# Mutating a minibinder against a bacterial NmrA-like protein

The target was a bacterial NmrA-like domain-containing protein, and the binder was a 91-residue miniprotein. Every structure, and every gain, loss or tie in binding described here, was a computational estimate rather than a measurement.

Target sequence: MPYTIVRSTQFFEFLGGIADSSAIGNVIRISPGLFQPIASDDVAAFVADAALAAPKNGIVEIAGPERGPFNEIVARYLKAAGDPREVVRDPDARYFGGKVDDRSLVPLGDARLGRIGFDEWFRRSREGA

Starting binder: DEEDRELIARVEIPFGPKTEEYGYENKLVYELYDDNTIDAYAYYNEEYSPYSYEDVVKQKKRYIRLIKKILKSKGVNFVEGEKNISKEELQ

The two are predicted to dock like this:
């Protein structure tokens, strides 16, 4: 029987861990490579749709609706969360041991986009407590 | 039971960047079966990751809960299958 592979980008929910893993004291070094985080609610919705639809026998790529520099998205999160740590743009910074450029963290072809951007995701995360 | 089920969807959520072959070495994986079960596991290299085993397990459980909730709202009840956490989650 055919099945669908859903390949996502990283969750918005990972942002806190990303910041902490990249920190040396109060300084967080993040590459400016492109990043396109997706809300876990959007991923679950895409998965539910895939479970109910006819199988595609292939890969469906999904990503969040907002693509931007990784360092800027992390900085946006820290500011919203009230975290005073400084995000420093570092083109040589690695993530999980891997080099990050404009191709590393985003879909390279067609992808379906989630509906929940950073502001809406952050608002929901504060209410979901 | 589990021998008769067939995979309908596989979901990959990466922790880290794509490799040159567009594969992700560190990822959460969810597999949905035609008997309405979900299995979950992670491919995880502890050497490079800031996340503890407990953090990975927490994310797996949270995501399963979200998937089940959305599917239930669409009229389909999924339950967790028998869990097999691979040794790769512990590295």

In the starting model, the binder's first strand paired with a target strand, with binder I8, R10 and E12 making backbone hydrogen bonds to target T4, V6 and S8. The following loop reached target Q10, F14 and Y95, while binder Y48, P50 and Y51 lay around target G17, F96 and G97. The binder's first helix rested along the target helix bearing A44, A48 and L52.

Each variant was made from the best design so far, called the parent. All mutations were in the binder.

## 1. Y51R + I70P

The Y51R + I70P mutant preserved predicted target binding. In its loop, Y51 had hydrogen-bonded to the backbone of target F14 and touched G17; arginine lay against target F96 instead. Proline, usually awkward in a helix, kept position 70 on target A44 and exchanged A45 for D41. Binder K74 lost its salt bridge to target D49, but a new hydrogen bond from binder K18 to the target R103 backbone may have compensated. The parent stayed.

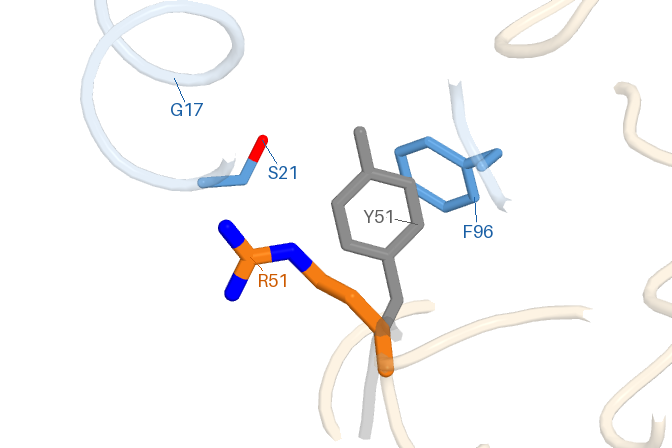
Y51R near target G17, S21 and F96, with the old binder laid onto the new pose, the old side chain gray, the new one orange and target residues blue. Each close-up shows one of several predicted models, with close polar atoms joined by dashes; some don't hold up in repeat predictions, and the text doesn't count them.

## 2. Y24F + L71M

Introducing Y24F + L71M decreased predicted affinity. Loop position 24 had no steady target contact with either ring. In the helix, L71 had rested on target A48, whereas methionine found no lasting partner, and binder Y51 left target G17. The flexible methionine may have filled the space less well, though the two mutations were not separated.

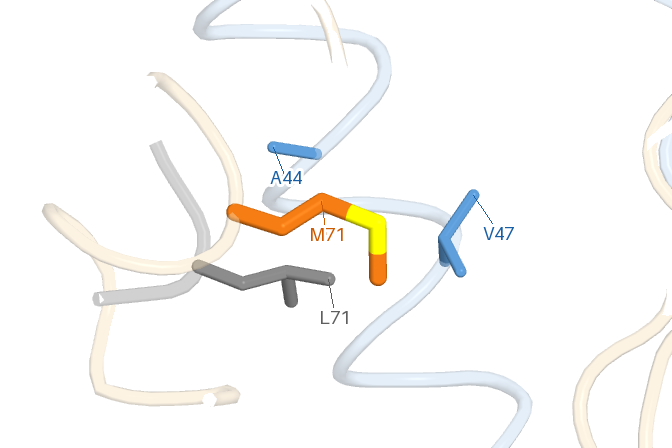
L71M near target A44 and V47, with the old binder laid onto the new pose.

## 3. P14D + P17I

The modelled affinity of P14D + P17I came out far behind the parent's. At the strand's end, P14 had sat against target S8 and T9; aspartate traded this for a salt bridge with target R7. In the loop, isoleucine 17 kept target Y95 but exchanged G98 for F96. Binder Y51 lost its hold on target F14 and G17. Removing both prolines probably loosened a segment that depended on their rigidity.

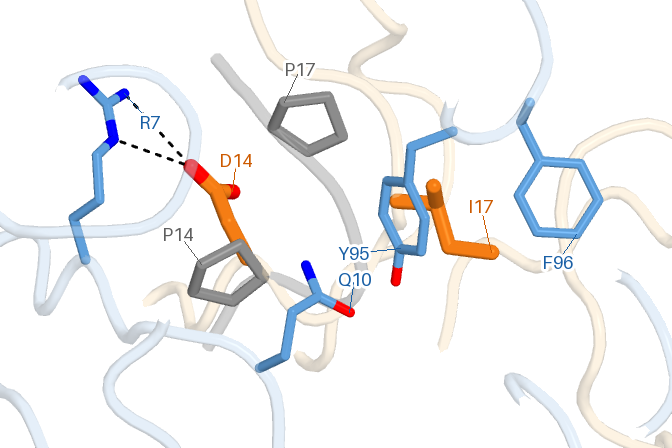
P14D and P17I with target R7, Q10, Y95 and F96, the old binder laid onto the new pose.

## 4. R10E + P14E

In mutant R10E + P14E, predicted binding was diminished. Strand position 10 kept its backbone bonds to target T4 and V6 and added contact with Y3. Glutamate 14 replaced proline's packing on target S8 and T9 with a backbone bond to S8. These contacts did not clearly explain the decline, although added negative charge on an already acidic binder may have contributed.

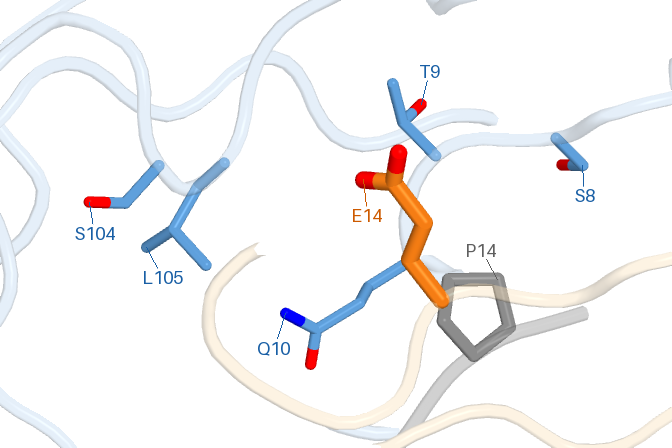
P14E among target S8, T9, Q10, S104 and L105.

## 5. E6L + P14M

Introducing E6L + P14M left predicted affinity about unchanged, and the parent stayed. Leucine 6 lost the loop's contact with target M1. Methionine 14 made the same exchange as glutamate had, while binder F15 gained a backbone bond to target Q10 and binder K18 a salt bridge to target E61. P14 was therefore replaceable, and the earlier declines may have reflected acidic side chains there or the accompanying mutations.

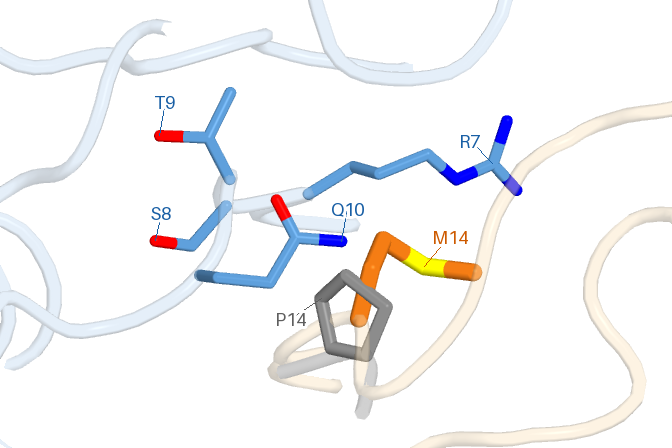
P14M beside target R7, S8, T9 and Q10.

## 6. Q59E

Set against the parent, Q59E came out even in computed affinity and was not kept. The helix glutamine had no steady target contact, and glutamate only grazed target F11, apparently too lightly for its charge to matter.

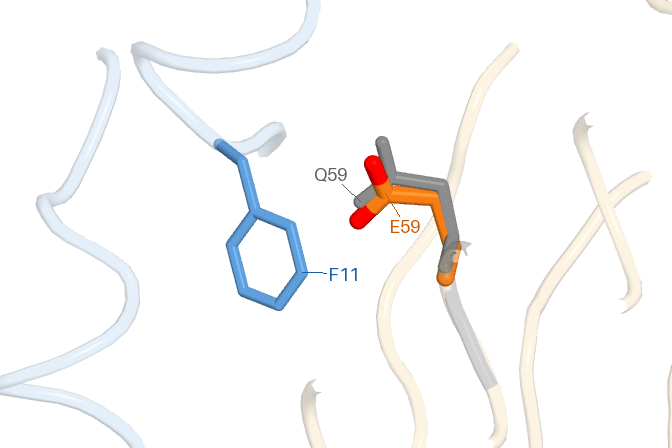
Q59E near target F11.

## 7. E6M + Y51N

Mutant E6M + Y51N preserved modelled binding, leaving the parent in place. Methionine 6 still touched target M1. Asparagine 51, like arginine before it, gave up target F14 and G17 for F96, and binder K18 reached target R103 and L108. The tyrosine's hydrogen bond again appeared dispensable.

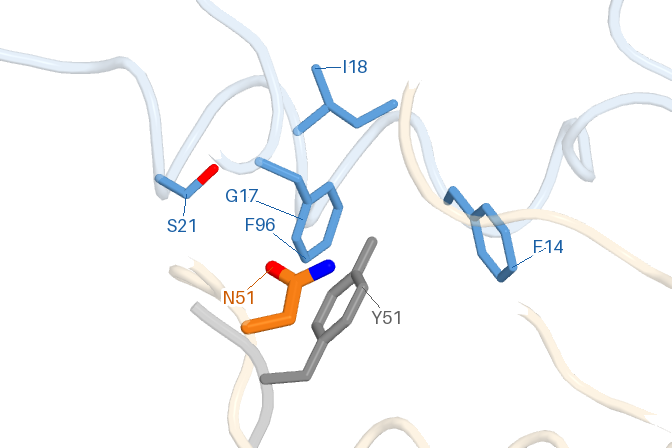
Y51N with target F14, G17, I18, S21 and F96.

## 8. G16L

Introducing G16L lowered predicted affinity. The loop glycine had made a backbone hydrogen bond to target Q10. Leucine lost it and leaned on target F96, while binder P14 left target S8 and T9 and binder Y51 left target G17. Glycine allows backbone shapes and close approaches that other residues resist, so the added bulk probably displaced the loop.

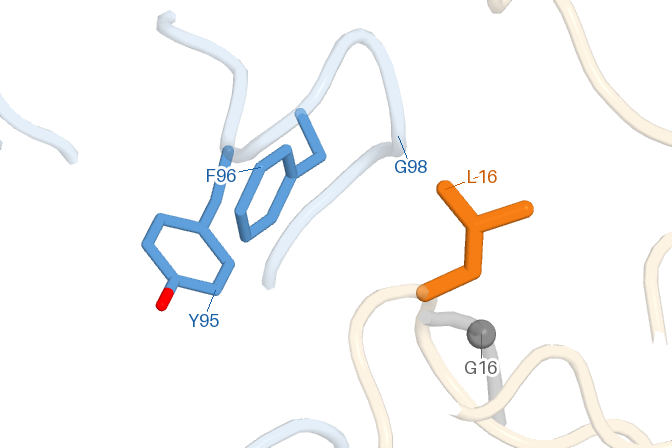
G16L near target Y95, F96 and G98, with the old binder laid onto the new pose.

## 9. N26Y + Y51F

The predicted affinity of N26Y + Y51F came out ahead, and this variant became the parent. N26 had lacked a steady contact, whereas tyrosine reached from its loop to target F96. F51 gave up the hydrogen bond but packed against target F14, G17 and F96 together. Binder K18 also engaged target R103, S104 and L108. The rings plausibly covered this aromatic patch more fully, though neither mutation could be credited alone.

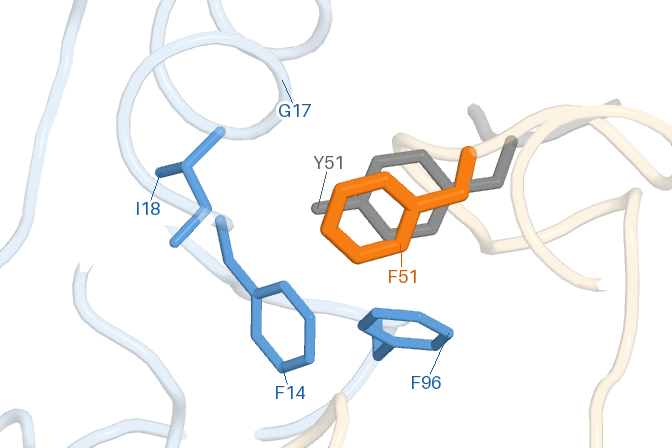
Y51F with target F14, G17, I18 and F96.

## 10. Y48H + K74I

Mutant Y48H + K74I showed diminished binding in the prediction. Y48 had lain on target F96 and G97, and the smaller histidine held neither. Near the helix's end, isoleucine 74 kept target A48 but lost L52 and the salt bridge to D49. Binder F51 also left target G17. Since that bridge had vanished without a net penalty in variant 1, lost packing seemed the likelier cause.

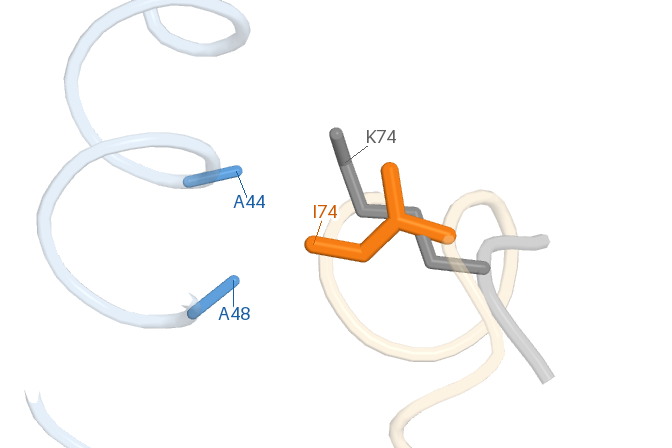
K74I near target A44 and A48, with the old binder laid onto the new pose.

## 11. I13K

Introducing I13K decreased computed affinity. In the parent, this strand isoleucine nestled among target F11, F14 and V43. Lysine kept F11 and V43 but lost F14, and it brought a charge into nonpolar surroundings with no evident partner, probably the larger cost.

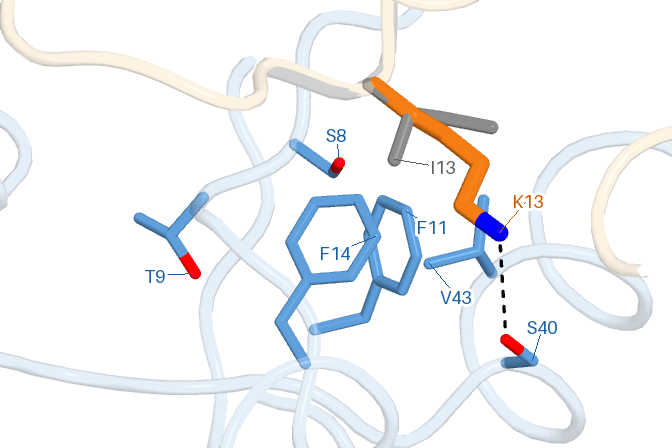
I13K among target S8, T9, F11, F14, S40 and V43.

## 12. Y63F

Y63F came out ahead of the parent in predicted affinity and was carried forward. The helix tyrosine had touched target F11 and S40; phenylalanine kept these and added V43 and A44. Elsewhere, binder P17 gained target F96 and binder V76 lost target L52. Removing the hydroxyl likely let the ring settle into a mostly nonpolar site without burying a polar group.

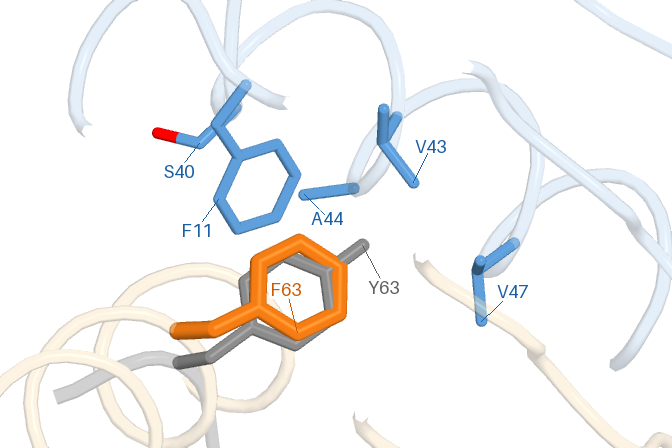
Y63F with target F11, S40, V43, A44 and V47.

## 13. I13T + K18R

With I13T + K18R, predicted binding was preserved, and the parent was retained. Threonine 13 kept target F11 but lost F14. Its tolerance suggested that lysine's problem had been charge or length. Arginine 18 maintained the loop's contacts with target R103, S104, V106 and L108. It added a salt bridge to target E61 but also approached the positive target R7, effects that may have cancelled.

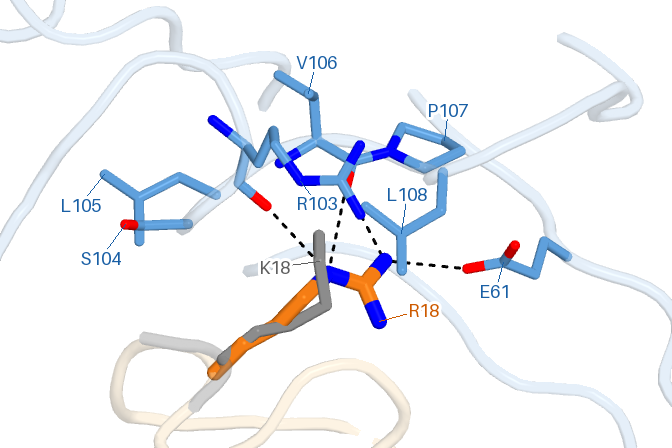
K18R with target E61, R103, S104, V106 and L108.

## 14. E6G + L66F

Introducing E6G + L66F reduced modelled affinity. Glycine 6 lost target M1, a loss tolerated in variant 5. In the helix, L66 had touched target S40, whereas phenylalanine lay on D41 and A44. Binder R62 gained a salt bridge to target D41 but stopped packing on E13, and binder P17 and F51 lost target F96 and I18, respectively. The larger ring may have shifted the fit, though glycine's flexibility could also have contributed.

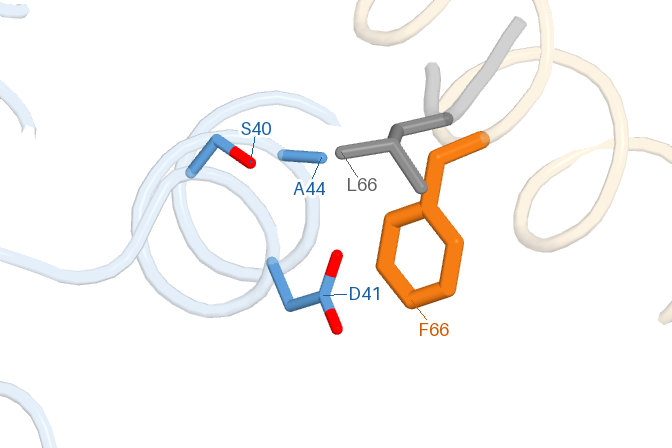
L66F beside target S40, D41 and A44.

## 15. R62Y + L71F

The expected affinity of R62Y + L71F came out level with the parent's, so neither mutation was kept. Helix residue R62 had formed a salt bridge with target E13 and a hydrogen bond with S40; tyrosine only brushed them. Phenylalanine 71 kept leucine's contacts with target A48 and L52 and added A51. Broader nonpolar packing may have offset the lost polar bonds.

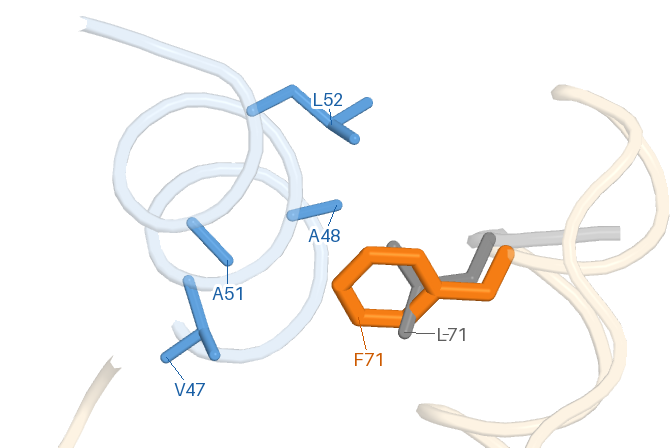
L71F with target V47, A48, A51 and L52.

## 16. I8L + Q59F

Mutant I8L + Q59F preserved computed binding and was set aside. Leucine 8 reproduced the strand's backbone bond to target T4 and its contact with A51. Q59 touched target F14 in this parent, and phenylalanine extended that to E13. Binder A9 gained target A50 and A51, but binder P17 and P50 lost target F96 and S21, respectively, so gains and losses seemed to balance.

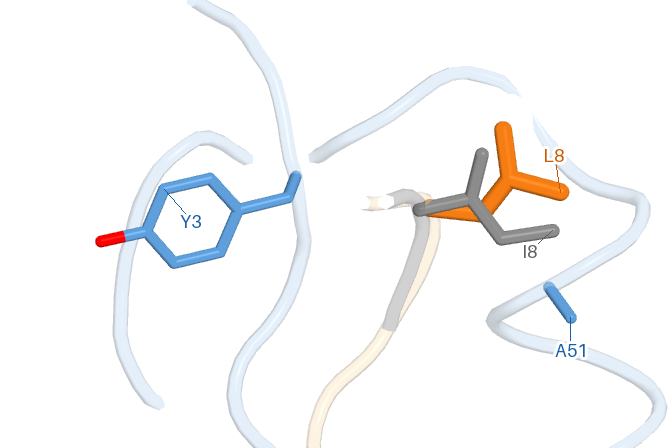
I8L beside target Y3 and A51.

## 17. A9V + I64K

Introducing A9V + I64K increased predicted affinity, making this variant the parent. A9 had only skimmed target Y3 and T4, whereas valine packed against target A50 and A51, and binder R10 gained target Y3. Helix position 64 had no steady target contact before or after. Valine favors strands and offers more nonpolar surface, making it the likelier contributor, but it was not tested alone.

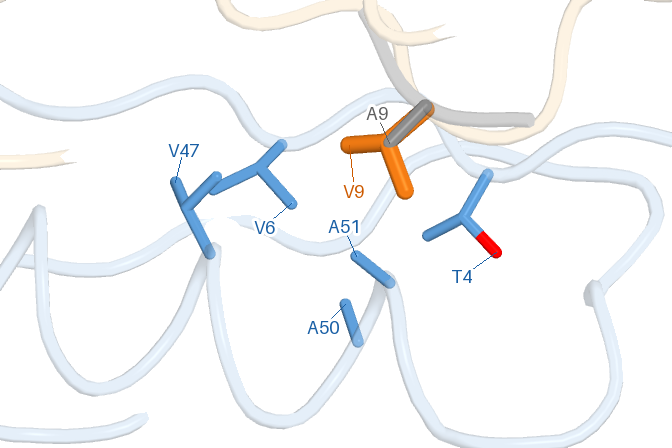
A9V with target T4, V6, V47, A50 and A51.

## 18. I13V + V76A

Against the parent, I13V + V76A came out even in predicted affinity and was not adopted. Valine 13 kept target F11 and F14, consistent with a site that accepted uncharged, branched residues. Loop position 76 only brushed target L52 either way. Binder R62 lost its salt bridge to target E13 without evident cost.

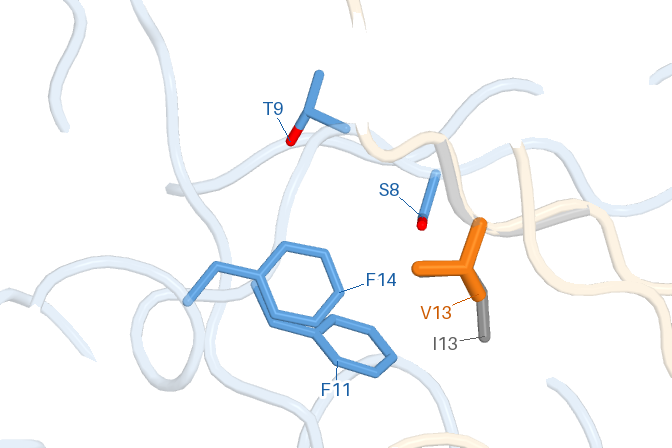
I13V with target S8, T9, F11 and F14.

## What the predictions favored

The best design was variant 17, carrying A9V + N26Y + Y51F + Y63F + I64K. Its predicted binding was far better than the starting design's, and its interface was modelled with confidence.

Final binder: DEEDRELIVRVEIPFGPKTEEYGYEYKLVYELYDDNTIDAYAYYNEEYSPFSYEDVVKQKKRFKRLIKKILKSKGVNFVEGEKNISKEELQ

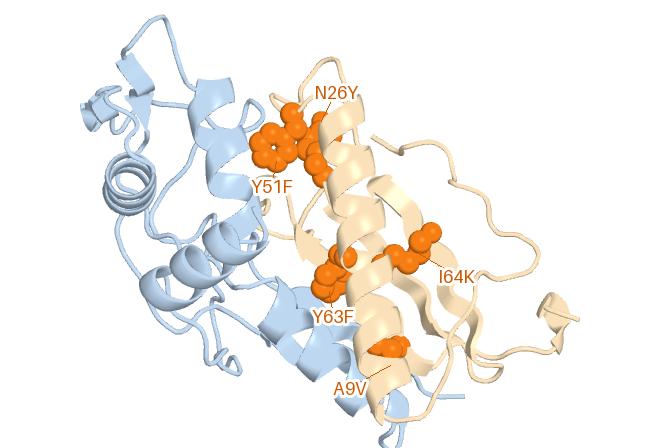
The final complex, with the target pale blue, the binder pale orange and side chains that differ from the start as orange spheres.

The predictions favored a binder strand paired through positions 8, 10 and 12 with target T4, V6 and S8. Along it, the preferred side chains were valine at 9, against target A50 and A51, and an uncharged, branched residue at 13, against target F11. The following loop did best with G16 and P17 retained, while lysine or arginine at 18 bonded to the target backbone around R103 to V106.

Aromatic residues at binder 26 and 51 were favored together around target F96, with F51 also covering target F14, G17 and I18. On the helix, the models preferred phenylalanine at 63 against target F11, V43 and A44, and accepted leucine or phenylalanine at 71 against target A48 and L52.

The clearest things to avoid were lysine at binder 13 and bulk at 16. On evidence from paired mutations only, the models also disfavored replacing both prolines at 14 and 17, acidic residues at 14, methionine at 71, phenylalanine at 66, and shortening residues 48 and 74 together. Predicted gains came with fuller nonpolar packing, while added salt bridges brought no net improvement.